Mutations in an antibody Fv against a Pseudomonas oxidoreductase

This site on an NAD(P)H-dependent oxidoreductase from Pseudomonas mixes charges of both signs with hydrophobic side chains, much of it on loops. A binder must cover the nonpolar patches while giving partners to the polar groups it buries. All structures and outcomes here are computed from predicted interfaces, not measured.

Target (possibly one domain of the enzyme): MILCFPIYWYSVPAILKGWIDRVFVSGMFYGGRRIFELGGMQGKRALVCATVGGREKMFSNDGIHGDLRELLRPLLKGTLGYTGFDVLDPFFVYHVPYIDDASRKEILDQWRDVLSNIKQRQMLKMPVTGDYDQNFENCIAEKYQ

Starting Fv: VH: EVQLQESGPSLVKPSQTLSLTCSVTGDSVNKRIWSWIRKFPGNKLEYMGYINFDGDTYYHPSLKSRISITRDTSKNQYYLQLNSVTTEDTATYYCASNRGVVWGAGTTVTVSS VL: DIVLTQSPATLSVTPGDSVSLSCRASQSVYYRLHWYQQKSHESPRLLIKYEDERLSGIPSRFSGSGSGTDFTLSINSVETEDFGMYFCQQDYNRRFTFGGGTKLEIK

The two are predicted to dock like this:
Amino acid sequence: MILCFPIYWYSVPAILKGWIDRVFVSGMFYGGRRIFELGGMQGKRALVCATVGGREKMFSNDGIHGDLRELLRPLLKGTLGYTGFDVLDPFFVYHVPYIDDASRKEILDQWRDVLSNIKQRQMLKMPVTGDYDQNFENCIAEKYQ
Amino acid sequence: EVQLQESGPSLVKPSQTLSLTCSVTGDSVNKRIWSWIRKFPGNKLEYMGYINFDGDTYYHPSLKSRISITRDTSKNQYYLQLNSVTTEDTATYYCASNRGVVWGAGTTVTVSS
Amino acid sequence: DIVLTQSPATLSVTPGDSVSLSCRASQSVYYRLHWYQQKSHESPRLLIKYEDERLSGIPSRFSGSGSGTDFTLSINSVETEDFGMYFCQQDYNRRFTFGGGTKLEIK
């Protein structure tokens, strides 16, 4: 699954959020202890392609917005990871209103390379339910070491 | 602290059923994923399967027709049953928590006439 | 099945040497790759989980790297207690397999 959207207010556009809320239903996508690696989308890949108006350095750790992957954690972890997707490293396009045609072609070439190598693209780490107790309150892997 | 101890026969005849017990102390057998793993002569490891905290099981496809993993919450134990054993099932058998974070000491089982 | 191929099969070194152990997967296992140590007459011990996450109590000379299909366990300045077997293990998509192991032995 590929989600392509402009970022609004550090989040997805309202229409995409509405789609998620209506489509990602309990029973099919998750349920009970069937979350993260046990979720309904187990074995399926998800790739986020998102655009922003701001420059890349504004989303650095020292930039005013902070790290964009952290800003999108509710989508990447809380929605896609939670339902069992293999969440691939997002593809971000910065400064979109102000980039010239040569830069647009370079970005499209990068996107083509991402799609051509999708099976080799890095996956974001997600919680694994087997690392937690039955209530998901404590990480038992470190407790038993 | 969690401790795991394997128990069962050290010698089983071909075509018989191998039955092993893992005794769990320091945690409840229904609160975790509990695994069976074996090590063959020549230092090859095989992940045999697990039982989940709700009782669902996973078995390695090569063993699926002859393996059973069960538990008894009142005794705080879980069990391995391997049917129709051959000499190729000779190994050291380990019980382990989750995917192998805490291991038992292992028990060596020889399949021989 | 996802096959994990470890190389070399045996690695002979002198204490103080730095070494790298290789694990290659037949298909991408993403970050779901773990490293175990087994010394003689002991049970296996988890060293590194999820590619590069060293467990508490594991010496800092052990580190993991790589992703997808190619993974490396590095030991910076091998100590005498480090000799033994090293296994990689993957659990991607609930398919649990071990590599064949690398024996680290004194030269």

H: and L: mark the binder's heavy and light chains, each numbered sequentially; unprefixed residues are the target's. Each mutant is built on and compared with the working design, the best so far.

Mutant 1 is L:Y50H + L:Y92R + L:N93H. L:Tyr50 packs against Val128 and hydrogen-bonds to Asp131 and, through its backbone, Lys125. L:Tyr92 hydrogen-bonds to Asp86, while L:Asn93 grazes Gln42 and Gly43. The mutant is a far poorer predicted binder and is dropped. It cannot be docked reliably, so losing the tyrosine contacts is only a plausible cause.

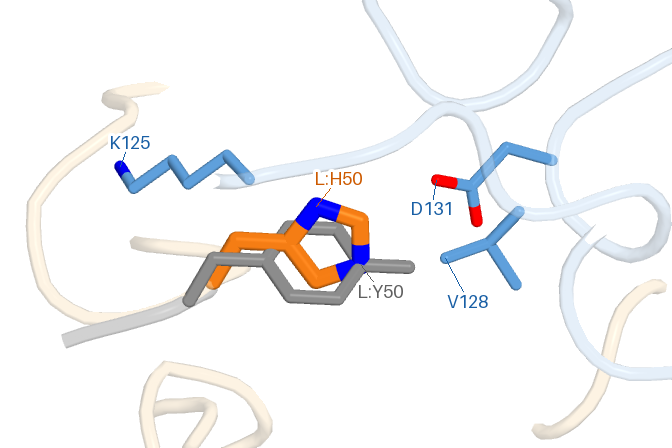
L:Y50H beside Lys125, Val128 and Asp131, with the old side chain gray, the new one orange and target residues blue. The close-ups each come from a single predicted structure, whose polar contacts are dashed; the discussion ignores those that don't recur across predictions.

Mutant 2 is H:D27I + L:Y31V + L:R94L. H:Asp27 hydrogen-bonds to Tyr144, and L:Arg94 brushes Leu38 and Gln42. L:Tyr31 lies along Met123, Leu124 and Lys125 and hydrogen-bonds to the Met126 backbone. The combination is computed to be strongly unfavorable and is discarded. No dependable pose emerges, but aliphatic side chains cannot supply those hydrogen bonds, which may contribute.

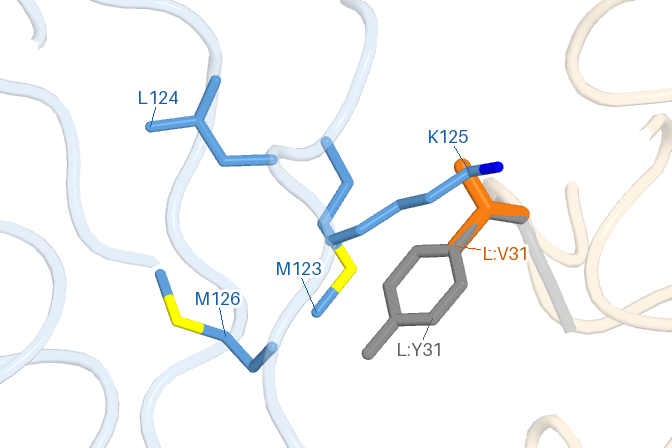
L:Y31V, overlaid on the earlier design's pose, with Met123, Leu124, Lys125 and Met126.

Mutant 3, H:R32Q + L:Y31L + L:Y50F, replaces two of the same tyrosines along with H:Arg32, which rests on Ile140 and Tyr144 and hydrogen-bonds to the latter. It is a much poorer predicted binder, and the starting design stays. The pose is again uncertain. Both tyrosine hydroxyls are gone, suggesting that hydrophobic bulk is insufficient here, although the arginine change could also be responsible.

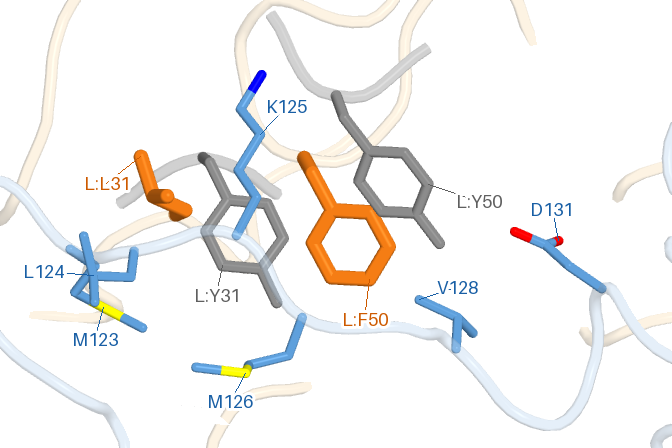
L:Y31L and L:Y50F with Met123 through Met126, Val128 and Asp131.

Mutant 4, H:I33H, changes a CDR-H1 residue that only just reaches Gly130. It is a better predicted binder and becomes the working design. The histidine packs against Gly130, and H:Asp54 gains a salt bridge to the target's Arg33. Glycine leaves its backbone exposed, which probably suits a flat, polar ring better than a branched hydrocarbon.

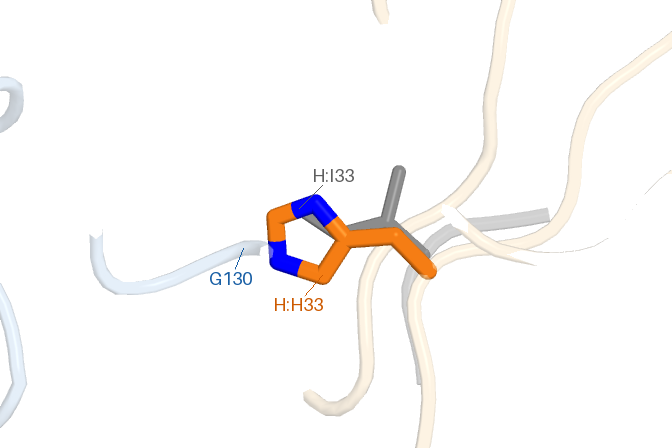
H:I33H next to Gly130.

Mutant 5, L:R32H, replaces a CDR-L1 arginine lying against Val128. Predicted binding is essentially unchanged, and the mutation is not kept. The histidine makes no lasting contact, while L:Arg94 settles against Leu38. The arginine's packing appears dispensable or easily offset.

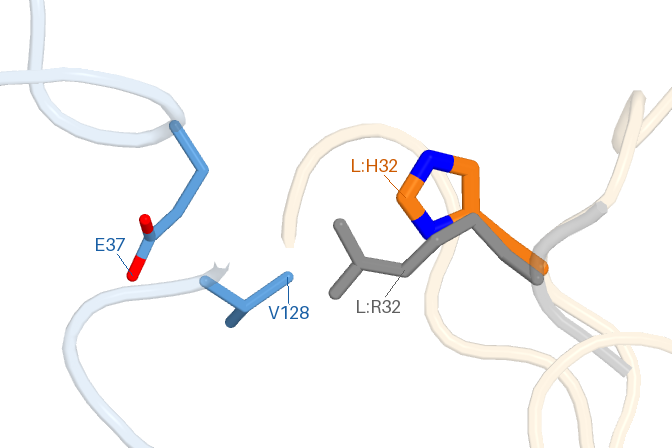
L:R32H with Glu37 and Val128.

Mutant 6, H:N30S, shortens a CDR-H1 side chain at the edge of Gln134. It is computed to be neutral and is set aside. Serine is equally peripheral. New contacts appear elsewhere (L:Leu55 with Glu142, L:Ser56 with Lys143, L:Arg94 with Gln42) but bring no evident benefit.

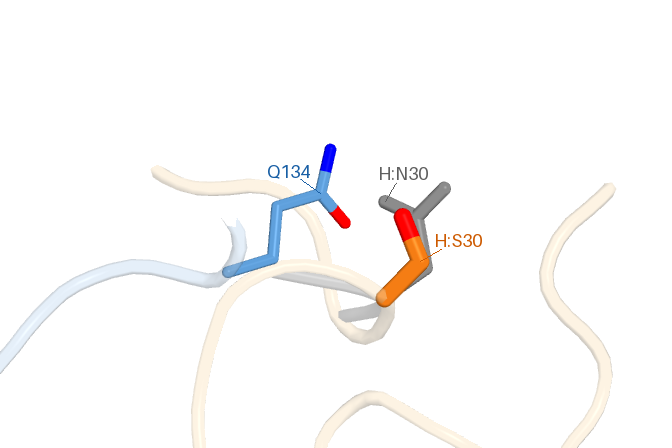
H:N30S near Gln134.

Mutant 7, L:R94K, alters the CDR-L3 residue that skims Leu38 and Gln42. The result is an equivalent predicted binder, so the working design stands. Lysine keeps both the charge and the marginal contact, which likely explains the tie.

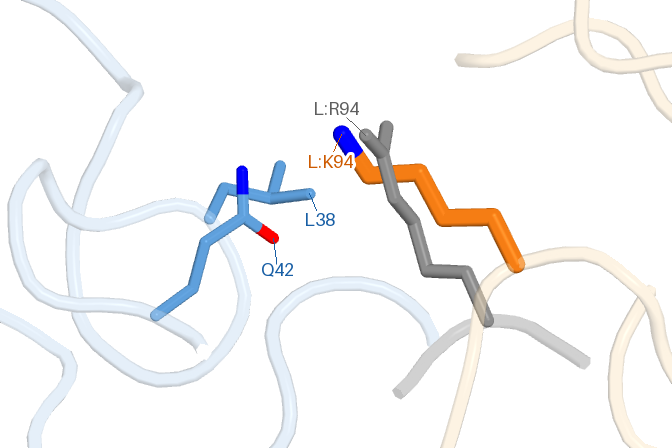
L:R94K with Leu38 and Gln42.

Mutant 8, L:S56G, removes a CDR-L2 side chain in faint contact with Glu142 and Gln145. Computed binding hardly moves, and serine is retained. The glycine backbone hydrogen-bonds to Gln145, but a bond at the rim may be worth little more than one to water.

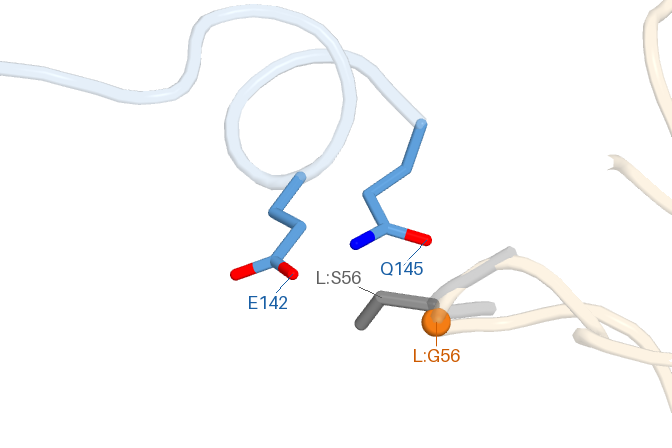
L:S56G with Glu142 and Gln145.

Mutant 9 is H:F53V + H:D54T + L:D52W. In CDR-H2, H:Phe53 packs among Arg33, Asp133, Gln134 and Phe136, and H:Asp54 pairs with Arg33. L:Asp52 forms a salt bridge with Lys125. The set is computed to be highly unfavorable and is rejected. Valine scarcely reaches Arg33, threonine merely rests against it, and tryptophan only grazes Lys125. H:Lys31 also loses its backbone hydrogen bond to Gln134, and L:Arg32 leaves Val128. Lost ring packing and lost charge pairing probably both contribute.

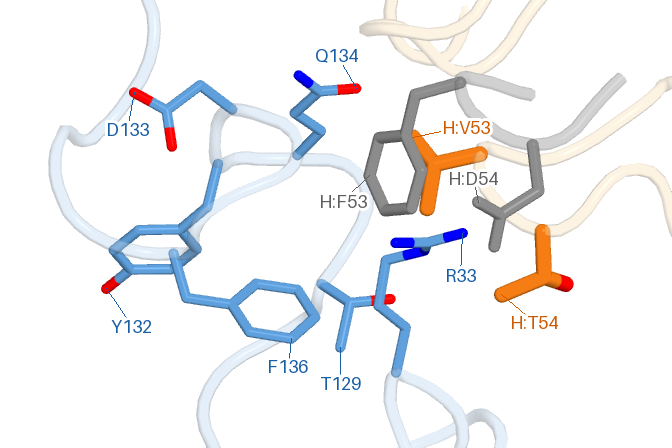
H:F53V and H:D54T with Arg33, Thr129, Tyr132, Asp133, Gln134 and Phe136.

Mutant 10, H:F53L, changes only the phenylalanine lodged among Arg33, Asp133, Gln134 and Phe136. It is a poorer predicted binder and is not adopted. Leucine packs against Gln134 alone. H:Arg32 gains packing on Tyr144, but the H:Lys31 backbone bond and the packing of L:Tyr92 on Asp86 disappear. Together with the valine result, this suggests that the patch needs an aromatic ring's breadth.

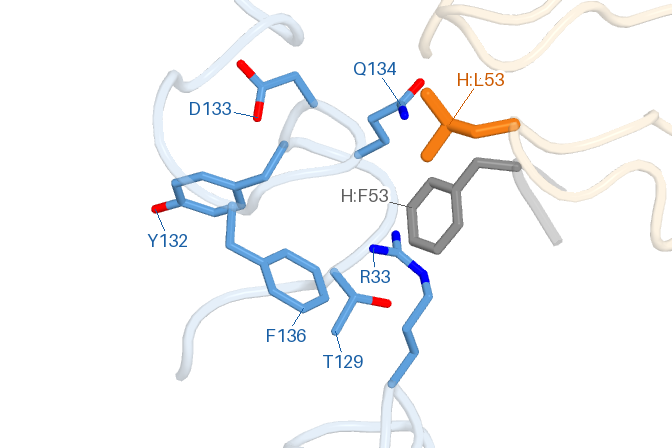
H:F53L with Arg33, Thr129, Tyr132, Asp133, Gln134 and Phe136.

Mutant 11 is H:N98R + L:Y30L + L:L55I. H:Asn98, in CDR-H3, sits on Gly130 and hydrogen-bonds to its backbone. L:Tyr30 bonds to Arg45 and packs against Met123, and L:Leu55 contacts Gln145. These mutations are computed to be unfavorable and are left behind. The pose shifts: arginine hardly meets Gly130, leucine contacts Asp86 and Met123 without the Arg45 bond, and isoleucine lies against Tyr144. H:His33 gains a bond to the Gly130 backbone, but H:Lys31 loses Gln134 and H:Phe53 loses Phe136. The displacement may explain the decline, though no single mutation can be blamed.

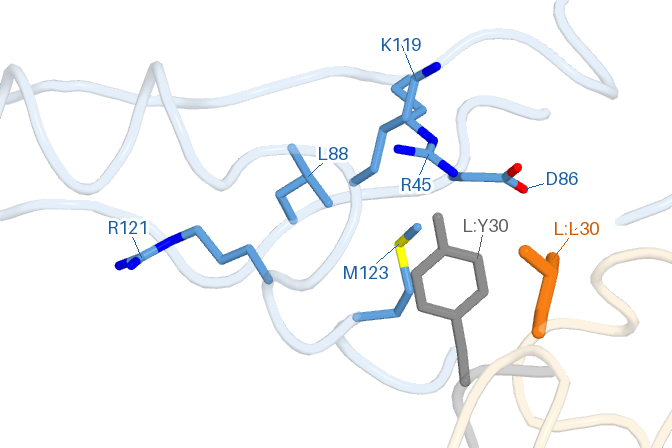
L:Y30L with Arg45, Asp86, Leu88, Lys119, Arg121 and Met123.

Mutant 12, H:N98G, strips away the side chain that bonds to Gly130. Predicted binding stays level, and asparagine remains. Glycine makes only slight contact, so that hydrogen bond seems to add little. The previous decline therefore more likely reflects arginine's size or charge, or the accompanying mutations.

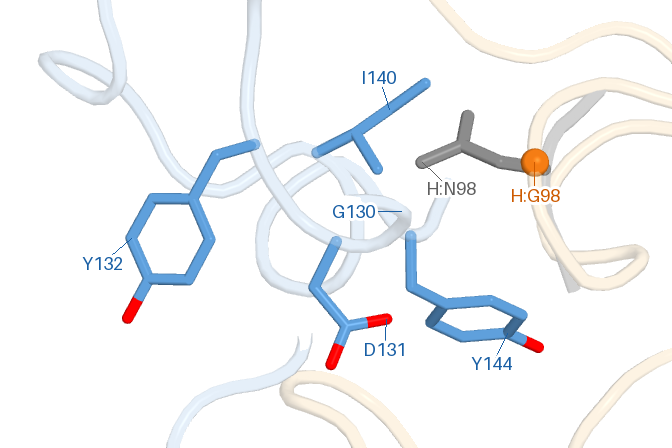
H:N98G with Gly130, Asp131, Tyr132, Ile140 and Tyr144.

Mutant 13, L:E51T, removes a CDR-L2 acid on the fringe of Lys125. The computed effect is negligible, and the mutation is not carried forward. Threonine has no stable target contact, and L:Arg94 packs against Leu38. The glutamate forms no salt bridge, so presumably little is lost.

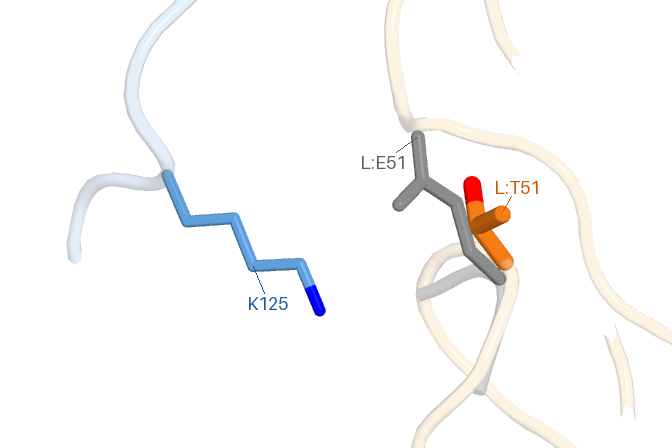
L:E51T near Lys125.

Mutant 14 is H:N52T + L:N93R + L:R94N. H:Asn52 has no consistent contact, L:Asn93 grazes Gln42 and Gly43, and L:Arg94 grazes Leu38 and Gln42. This is a better predicted binder, and all three mutations enter the working design. L:Arg93 forms a salt bridge with Asp86, packs against Gly43 and hydrogen-bonds to its backbone, despite the like charge of nearby Arg45. H:Thr52 and L:Asn94 remain marginal. H:Tyr58 gains Leu38, and H:Asn98 reaches Ile140 and the Tyr132 backbone, while H:Arg99 loses its Asp131 salt bridge and L:Arg32 leaves Val128. The new arginine's long reach is a plausible source of the gain, but its effect is not isolated.

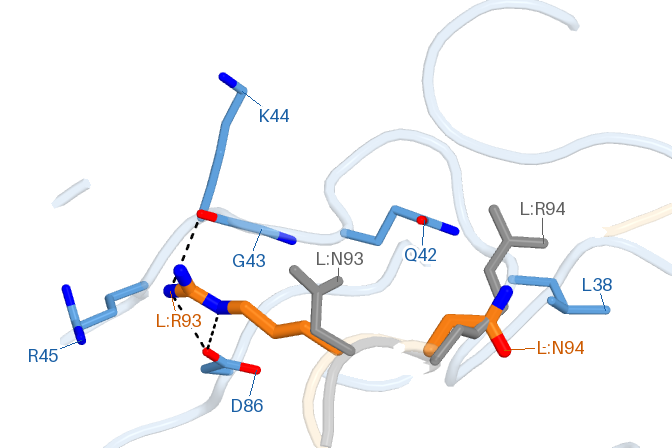
L:N93R and L:R94N with Leu38, Gln42, Gly43, Lys44, Arg45 and Asp86.

Mutant 15, L:L33F, enlarges a CDR-L1 residue with no regular target contact. It is a comparable predicted binder and is not retained. Phenylalanine also stays clear of the target. L:Arg32 regains Val128 while H:Arg99 loses Val128 and Gly130, changes that may cancel.

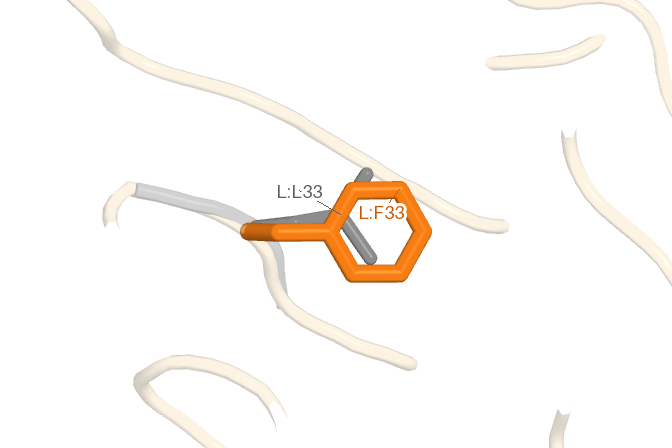
L:L33F, with no target residue close enough to draw.

The best design is mutant 14, carrying H:I33H + H:N52T + L:N93R + L:R94N. It is a far better predicted binder than the start, with an interface modelled at moderate confidence.

Final Fv: VH: EVQLQESGPSLVKPSQTLSLTCSVTGDSVNKRHWSWIRKFPGNKLEYMGYITFDGDTYYHPSLKSRISITRDTSKNQYYLQLNSVTTEDTATYYCASNRGVVWGAGTTVTVSS VL: DIVLTQSPATLSVTPGDSVSLSCRASQSVYYRLHWYQQKSHESPRLLIKYEDERLSGIPSRFSGSGSGTDFTLSINSVETEDFGMYFCQQDYRNRFTFGGGTKLEIK

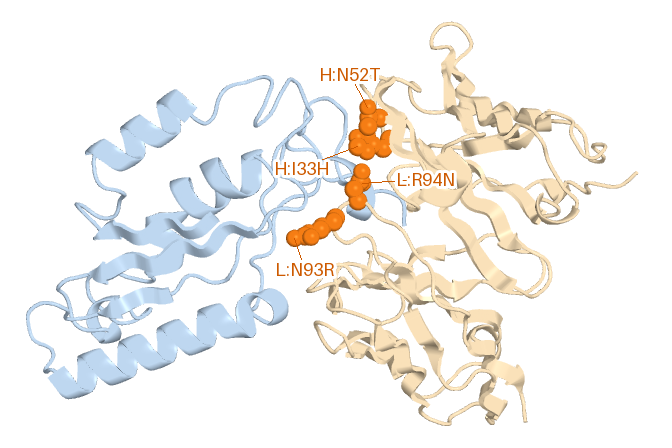
The final complex, with the target pale blue, the binder pale orange and side chains that differ from the start as orange spheres.

For this target, the predictions favor rings against the loops, supported by paired charges. The clearest cases, each tested alone, are histidine at H:33 against Gly130 and phenylalanine at H:53 against Arg33, Asp133, Gln134 and Phe136. Evidence from combined mutations supports tyrosines at L:30, L:31, L:50 and L:92, which both pack and hydrogen-bond around Met123 to Asp131 and at Asp86. The final model also pairs H:Asp54 with Arg33, L:Glu53 with Lys125 and L:Arg93 with Asp86, while H:Arg32, H:Val101 and H:Val102 cover Tyr144. The predictions argue against smaller aliphatic residues at H:53 and, less firmly, against removing the tyrosine hydroxyls or the acids facing Arg33 and Lys125. Single changes at peripheral positions such as H:30, L:51, L:56 and L:94 bring no computed gain.